Designing an antibody against a bacterial DUF192 protein

The target is a bacterial DUF192 domain-containing protein, possibly just one domain of it. The binding site is mostly loops, with a few strand residues, and mixes aromatic, aliphatic and polar side chains.

Target sequence: MLFIYPQEQNLSFWMKNTKIPLSIAFINSEEIITQIDSMTPYSLMSHTSKEKVKYALEMEQGWFSKNGIEVGNKVDLSPEIRSLKTE

Starting antibody Fv: VH: QVKLQQSGAEFVKAGASVKLSCKTSGYTFSSYYVHWVKQSPGQGLEWIGEILFEYGKTNYNQKFKGKATLTVDKSSSTAYMHLNSLTSEDSAVYYCTSYYDFKASWGQGTTVTVSS VL: DIELTQSPLSLPVSLGDQASISCTSSQSLLASNGDTILHWYLQKPGQSPKLLIYTVSNRASGVPDRFSGSGSGTDFTLKISRVEAADLGIYFCSQGLTPNETFGGGTKLEIK

Predicted starting complex, target first:
């Protein structure tokens, strides 16, 4: 799932919605991944971006590694961003 | 049924080091964190840091960087905390904790007593 | 670090009384995806802390409904409607929003 915020900020995500382990990528306004965290289902702890970011992308645990995606990679969010223009 | 079983009490001299253990069980996945918390007499609870069991990735409270080192051994399902250069201020009960399924699992605590 | 301030430090009660414990945060504990990451624990003598309430108002499994949590903004309250002997001990609030989990200083619930 992709989360989009109007401005760069420190984002905090709490794992409340699925029973499977997820990973989250924090992504800045230049579409660069600044952080990837592993998340435990229904944990009492949130995951907070260390840098200011504009997007967060949740995937199944291992998805980033399986696809060779690491911190510092640029991702193409343009199709999703163009379809989600703030109106 | 997540369970955390900690090692026994430690009585050590100032300047020594100690390695505390926390055996985990009851997880059905490997992406879980073990946290460590210090409880000093009269000072309450302080978070020391966390380690992601699957990959050994750590995150420390800046206050405990250089004092505490967190590791894991996946083959024995055990997390460790190494405390170096012990002083009387390190005398405390140390807990390992883990959070899953809207539950907080705490080990029984390990008392470390540092003689000066 | 997010500072949590509890009051009172000691709360003497009679059995059957209502008890109320306050926790104030130095900043918002609201996560970006909607919940407020404030929890309550009870530590009985000689035991490790046990979770009572998570995310302000949700009772942990097996916790009696005489325990309730509430709050908004930075101010939070734990209430016990009818104190029993098993409820005596030290209560802590905690926040799990930032990487440094932090705890309140504790409130000792004890008999008058």
């Amino acid at each position: 799932m992709l989360f989009i915020y109007p401005q760069e900020q420190n984002l905090s995500f709490w794992m409340k919605n699925t029973k499977i382990p997820l990973s989250i990528a924090f992504i800045n306004s230049e579409e660069i991944i600044t952080q990837i965290d592993s998340m435990t289902p229904y944990s009492l702890m949130s995951h907070t971006s260390k840098e200011k970011v504009k997007y967060a992308l949740e995937m199944e645990q291992g998805w980033f590694s399986k696809n060779g995606i690491e911190v510092g990679n640029k991702v193409d969010l343009s199709p999703e961003i163009r379809s989600l223009k703030t109106e | 049924q997540v369970k955390l079983q900690q090692s026994g009490a430690e009585f050590v001299k100032a300047g020594a080091s100690v390695k505390l253990s926390c055996k985990t069980s009851g997880y059905t996945f490997s992406s879980y964190y073990v946290h460590w918390v210090k409880q000093s007499p009269g000072q309450g609870l302080e978070w020391i840091g966390e380690i992601l069991f699957e990959y050994g990735k750590t995150n420390y409270n800046q206050k405990f960087k250089g004092k505490a080192t967190l590791t894991v051994d996946k083959s024995s399902s055990t997390a460790y905390m190494h405390l170096n250069s012990l002083t009387s201020e390190d005398s405390a009960v140390y807990y390992c904790t883990s959070y899953y399924d809207f539950k907080a699992s705490w080990g029984q605590g390990t008392t470390v007593t540092v003689s000066s | 670090d997010i500072e949590l301030t509890q009051s009172p430090l000691s709360l003497p009660v009679s059995l059957g009384d209502q008890a109320s414990i306050s926790c104030t945060s130095s900043q918002s504990l609201l996560a970006s995806n909607g919940d407020t990451i404030l929890h309550w624990y009870l530590q009985k003598p000689g035991q490790s802390p046990k979770l009572l309430i998570y995310t302000v108002s949700n009772r942990a499994s097996g916790v009696p409904d005489r325990f309730s949590g509430s709050g908004s903004g930075t101010d939070f309250t734990l209430k016990i409607s009818r104190v029993e002997a098993a409820d005596l001990g030290i209560y802590f609030c905690s926040q799990g929003l930032t990487p440094n989990e932090t705890f309140g200083g504790g409130t000792k619930l004890e008999i008058k």

Residues marked HC (heavy chain) or LC (light chain) belong to the antibody, numbered sequentially along each chain; all others belong to the target. Every structure and outcome here is a model's prediction, plausible but unconfirmed by experiment. Each trial is compared with the template, the best design so far.

Problem: HC Phe102 in CDR-H3 packs against Trp14 and Tyr42. What does glutamate do in its place?

Solution: Predicted affinity falls. The backbone hydrogen bond with Tyr42 survives, but both packing contacts go, probably because a charged carboxylate suits these aromatic neighbours poorly.

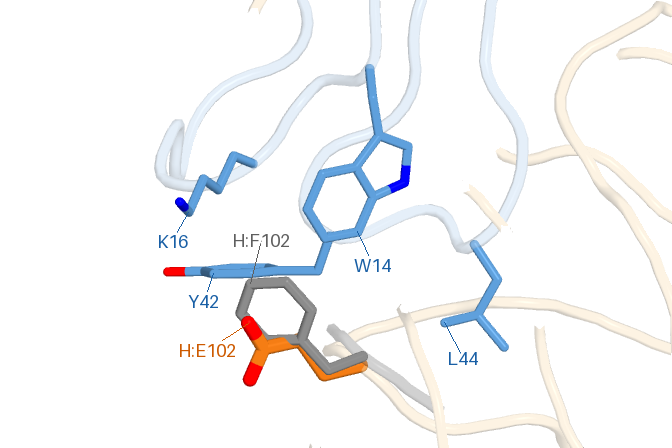
Glutamate in place of HC Phe102 near Trp14 and Tyr42, with the old side chain gray, the new one orange and target residues blue. Each close-up shows one of several predicted models, with close polar atoms joined by dashes; the text counts only contacts that most of the models share.

Problem: HC Tyr33 in CDR-H1 hydrogen-bonds to the Ser38 backbone and rests against Ser38 and His47. Can isoleucine stand in?

Solution: The change is predicted to be deleterious. Isoleucine touches only Thr40, and the salt bridge from HC Lys57 to Asp37 also disappears. Tyrosine's reach and hydroxyl both seem useful.

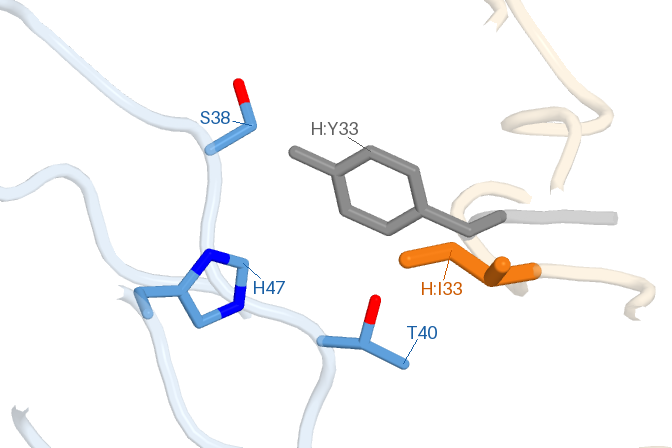
Isoleucine in place of HC Tyr33, with Ser38, Thr40 and His47.

Problem: LC Gly96 in CDR-L3 hydrogen-bonds to Ser46 through its backbone. What follows from alanine in its place?

Solution: Predicted affinity rises, and the change enters the template. Alanine keeps the backbone-to-backbone bond and packs against Met45, as LC Pro99 now does too. The added methyl group probably helps bury this hydrophobic side chain.

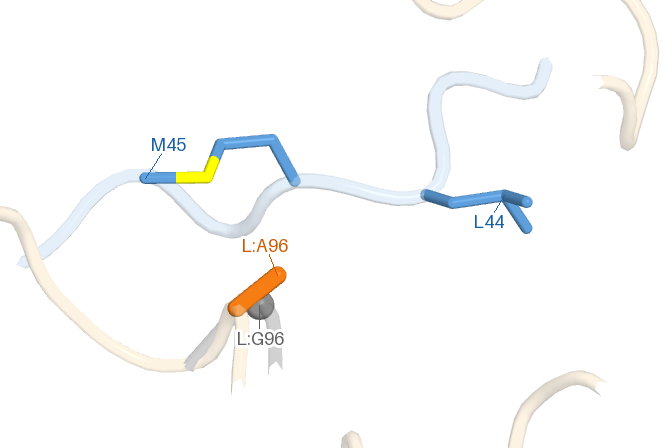
Alanine in place of LC Gly96, with Leu44 and Met45.

Problem: LC Leu97 in CDR-L3 lies against Ser12, its backbone bonded to Thr48. How does phenylalanine fare here?

Solution: Predicted affinity is lower. Phenylalanine keeps those contacts and adds a backbone bond to Ser46, but LC Thr98 leaves Thr48 and LC Pro99 leaves Met45. The loop may sit differently in this template.

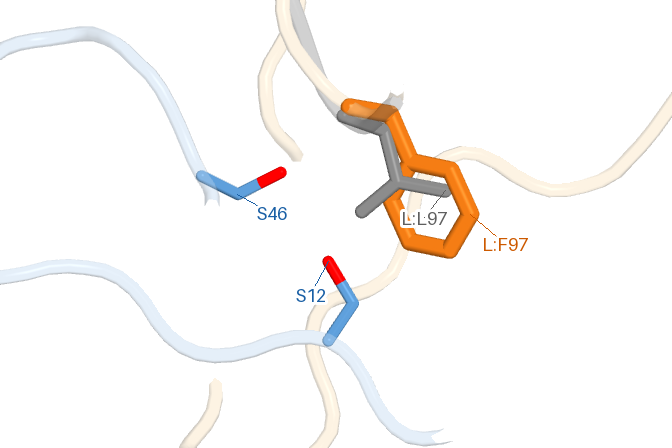
Phenylalanine in place of LC Leu97, with Ser12 and Ser46.

Problem: LC Asn33 in CDR-L1 packs against Phe13 and hydrogen-bonds to the Trp14 backbone, while its own backbone bonds to Lys16. What about glutamine in its place?

Solution: Predicted affinity decreases. The Phe13 and Trp14 contacts remain, but the Lys16 bond is lost, along with one from LC Gly34 to Trp14. The extra methylene may push the loop out of position.

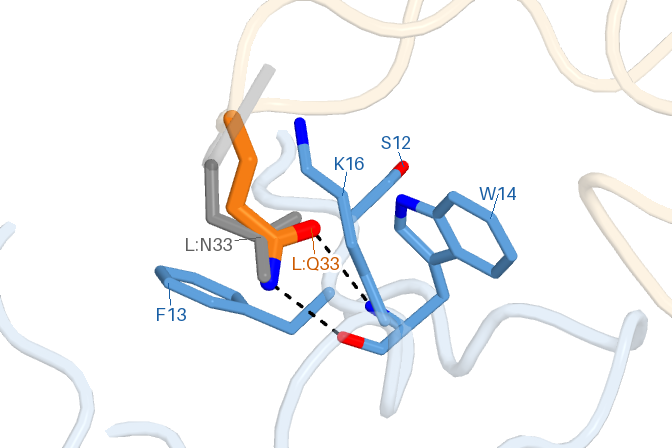
Glutamine in place of LC Asn33, with Phe13, Trp14 and Lys16.

Problem: HC Phe102 now touches Lys16 as well as Trp14 and Tyr42. What happens with leucine in its place?

Solution: Predicted affinity falls sharply. Leucine still meets both aromatics but misses Lys16, and CDR-L1 loses backbone bonds to Trp14 and Lys16. Taken with glutamate, this suggests that the position needs a broad, flat ring.

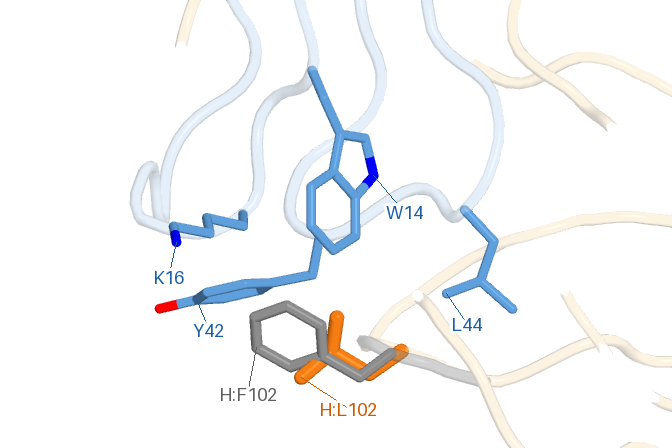
Leucine in place of HC Phe102, with Trp14, Lys16 and Tyr42.

Problem: What is the effect of aspartate in place of LC Leu97, which contacts Ser12 and Thr48?

Solution: It is predicted to be strongly deleterious. The model cannot place the antibody with confidence, so there are no contacts to interpret. Burying a charge here may be costly.

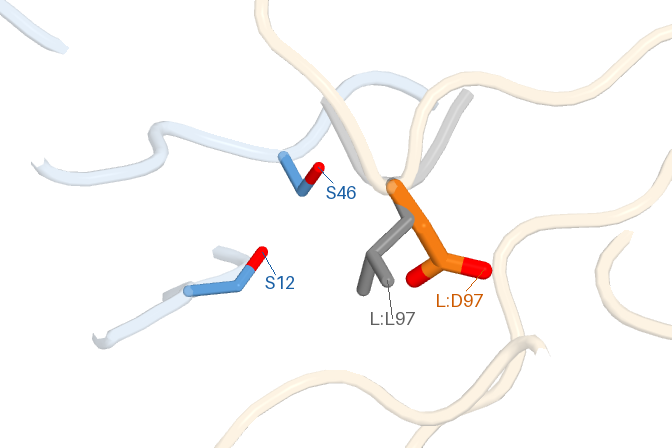
Aspartate in place of LC Leu97, with Ser12 and Ser46.

Problem: How does isoleucine in place of LC Leu97 compare, beside the same Ser12 and Thr48?

Solution: Predicted affinity is lower. Its own contacts match leucine's, but LC Thr98 and LC Pro99 lose their packing, as with phenylalanine. Branching nearer the backbone may shift the loop.

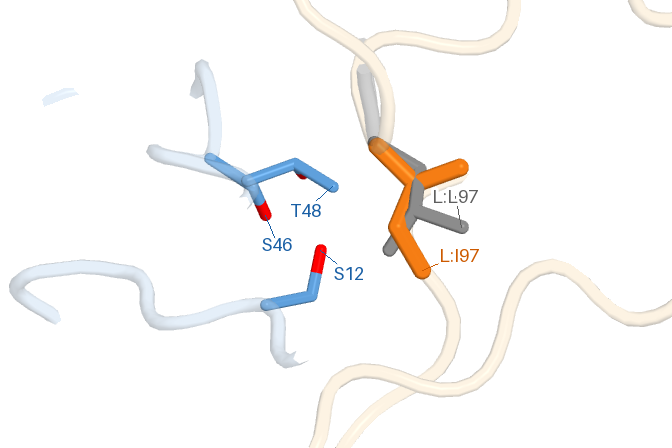
Isoleucine in place of LC Leu97, with Ser12, Ser46 and Thr48.

Problem: LC Pro99 in CDR-L3 packs against Met45. What does alanine do in its place?

Solution: Predicted affinity decreases. Alanine only grazes Met45. Proline's ring probably supplies nonpolar surface and may also stiffen the loop.

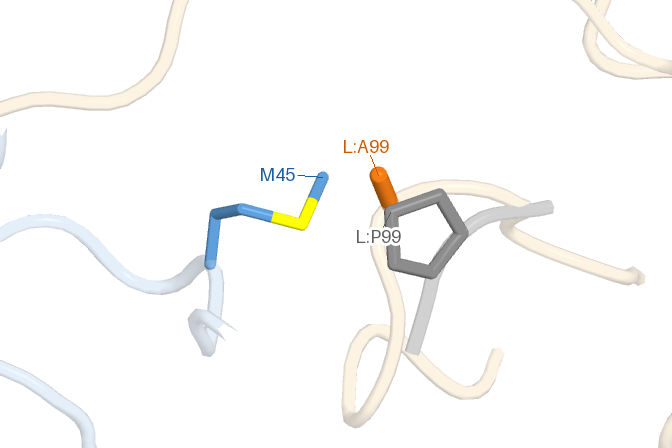
Alanine in place of LC Pro99, with Met45.

Problem: LC Asn33 touches Phe13 and bonds to Trp14 and Lys16. What comes of leucine in its place?

Solution: A large fall in predicted affinity follows. Leucine packs against Phe3 and Phe13 but makes neither hydrogen bond, and LC Ser32 loses its packing on Leu11 and Ser12. Hydrophobic contact apparently cannot replace the amide's bonding.

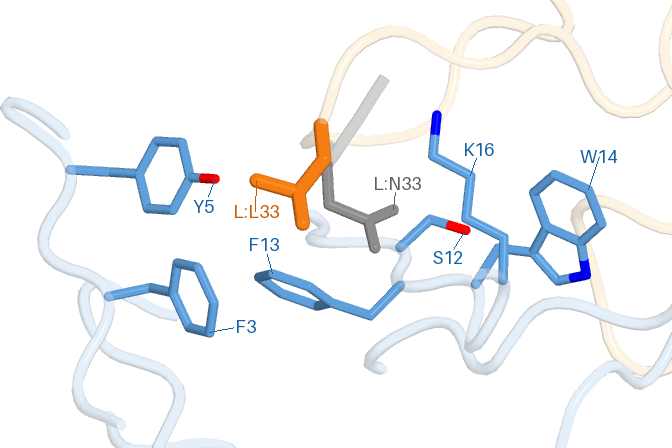
Leucine in place of LC Asn33, with Phe3, Phe13, Trp14 and Lys16.

Problem: LC Ser32 in CDR-L1 lies along Leu11, Ser12 and Phe13, hydrogen-bonding to Tyr5 and the Ser12 backbone. How does valine fare in its place?

Solution: Predicted affinity is much lower. Valine keeps the backbone pairing with Ser12 and packs against Ser12 and Phe13, but loses Tyr5, Leu11 and the hydroxyl's bond. Neighbouring bonds to Trp14 and Lys16 also go, suggesting that a small polar residue seats this loop.

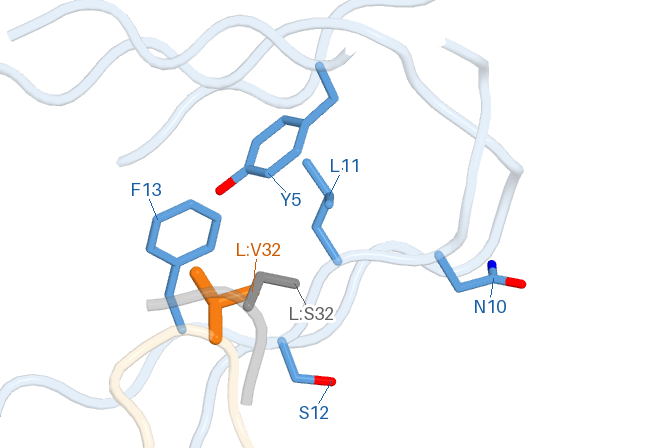
Valine in place of LC Ser32, with Tyr5, Leu11, Ser12 and Phe13.

Problem: What about glutamine in place of LC Leu97, next to Ser12 and Thr48?

Solution: Predicted affinity decreases steeply, and no reliable binding arrangement emerges. Glutamine is uncharged, so the difficulty it shares with aspartate may be polarity itself.

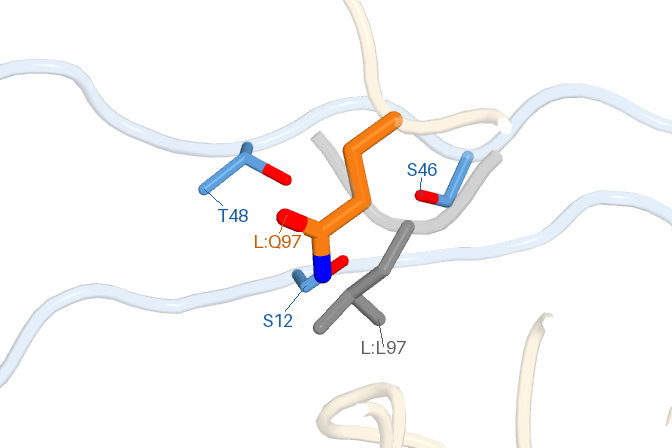
Glutamine in place of LC Leu97, with Ser12, Ser46 and Thr48.

Problem: HC Ser31 in CDR-H1 touches and hydrogen-bonds to Gln61, and its backbone bonds to Thr40. What does arginine do in its place?

Solution: The change is predicted to be highly deleterious. The modelled complex is too uncertain to show why, though a long, charged side chain may simply lack room.

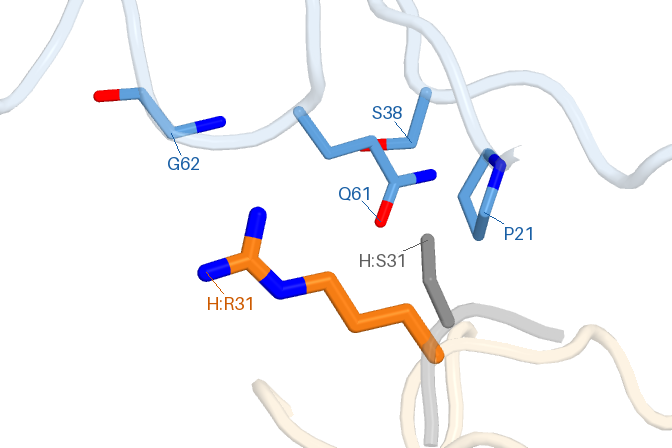
Arginine in place of HC Ser31, with Pro21, Ser38 and Gln61.

Problem: LC Ile37 in CDR-L1 packs against Trp14. What follows from methionine in its place?

Solution: Predicted affinity increases, and the template adopts the change. Methionine touches both Trp14 and Leu44, while LC Asp35 gains a hydrogen bond to Trp14. The longer, flexible chain probably spans the two hydrophobic residues better.

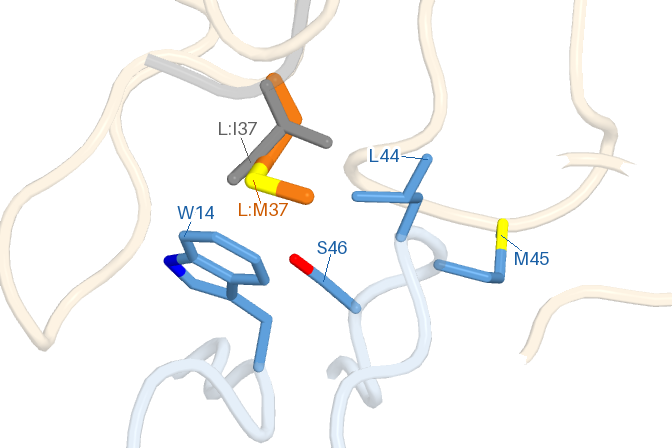
Methionine in place of LC Ile37, with Trp14 and Leu44.

Problem: LC Leu97 still contacts Ser12 and Thr48. How does phenylalanine in its place fare on this template?

Solution: The change is predicted to be roughly neutral, and leucine stays. Phenylalanine again adds a backbone bond to Ser46, but now LC Thr98 and LC Pro99 keep their packing, which may explain the difference from its earlier trial.

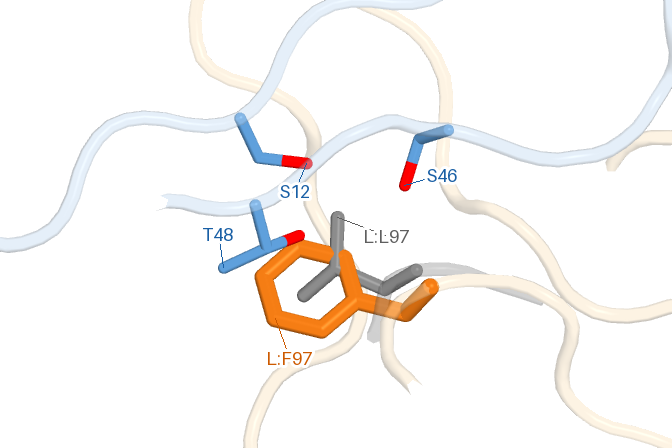
Phenylalanine in place of LC Leu97, with Ser12, Ser46 and Thr48.

Problem: LC Asn33 retains its contacts with Phe13, Trp14 and Lys16. What does glutamine in its place do now?

Solution: Predicted affinity falls again. The backbone bond to Lys16 is lost once more, supporting the idea that the amide's length matters.

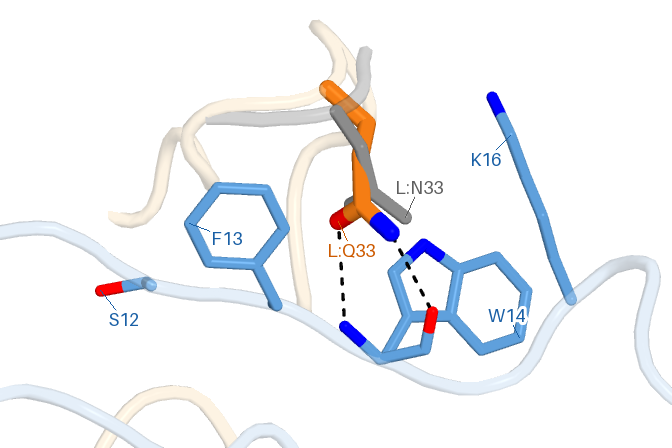
Glutamine in place of LC Asn33, with Ser12, Phe13, Trp14 and Lys16.

Problem: LC Ser32 lies along Leu11, Ser12 and Phe13, with several hydrogen bonds to Ser12. What happens with phenylalanine in its place?

Solution: Predicted affinity is far lower. The ring meets Tyr5, but of the former contacts only the backbone pairing with Ser12 remains, and some HC packing is lost too. As with valine, added bulk and the missing hydroxyl are likely causes.

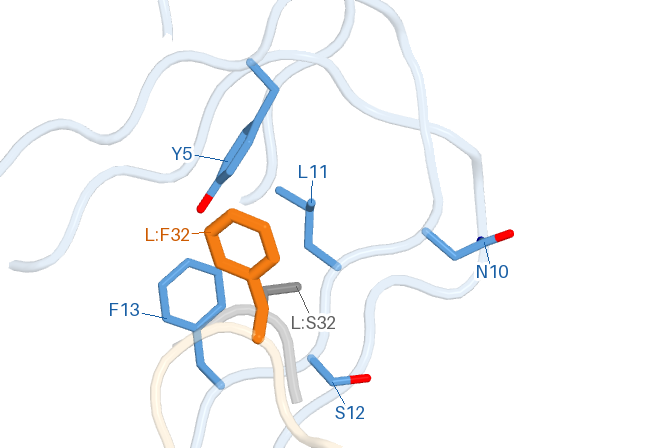
Phenylalanine in place of LC Ser32, with Tyr5, Leu11, Ser12 and Phe13.

The best design carries alanine in place of LC Gly96 and methionine in place of LC Ile37. Its predicted affinity is much higher than the starting antibody's, and its modelled interface is moderately confident.

Final sequence: VH: QVKLQQSGAEFVKAGASVKLSCKTSGYTFSSYYVHWVKQSPGQGLEWIGEILFEYGKTNYNQKFKGKATLTVDKSSSTAYMHLNSLTSEDSAVYYCTSYYDFKASWGQGTTVTVSS VL: DIELTQSPLSLPVSLGDQASISCTSSQSLLASNGDTMLHWYLQKPGQSPKLLIYTVSNRASGVPDRFSGSGSGTDFTLKISRVEAADLGIYFCSQALTPNETFGGGTKLEIK

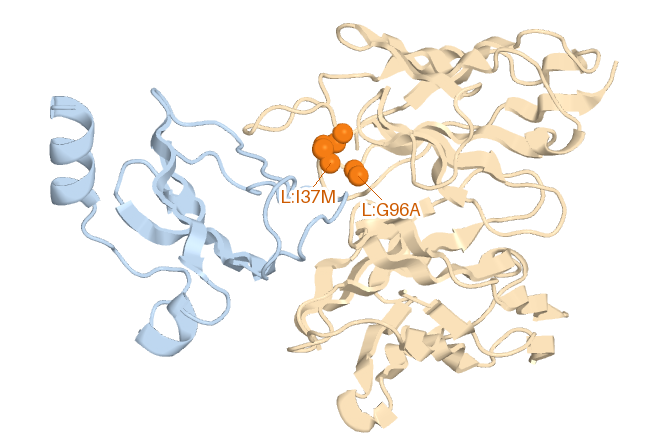
The final complex, with the target pale blue, the antibody pale orange and the changed side chains as orange spheres.

The predictions favor nonpolar cover for the target's Trp14, Tyr42, Leu44 and Met45: an aromatic ring at HC position 102, methionine at LC 37, alanine at LC 96 and proline at LC 99. Along the backbone from Ser12 to Trp14, they favor short hydrogen-bonding side chains, namely LC Ser32 and LC Asn33. They also favor keeping HC Tyr33 against Ser38 and His47, and HC Ser31 beside Gln61. LC 97 does best with leucine, although phenylalanine matches it once LC Met37 is present.

The changes to avoid, by these predictions, are polar or charged residues at LC 97, hydrophobic or longer ones at LC 32 and 33, arginine at HC 31, and loss of the rings at HC 33 and 102.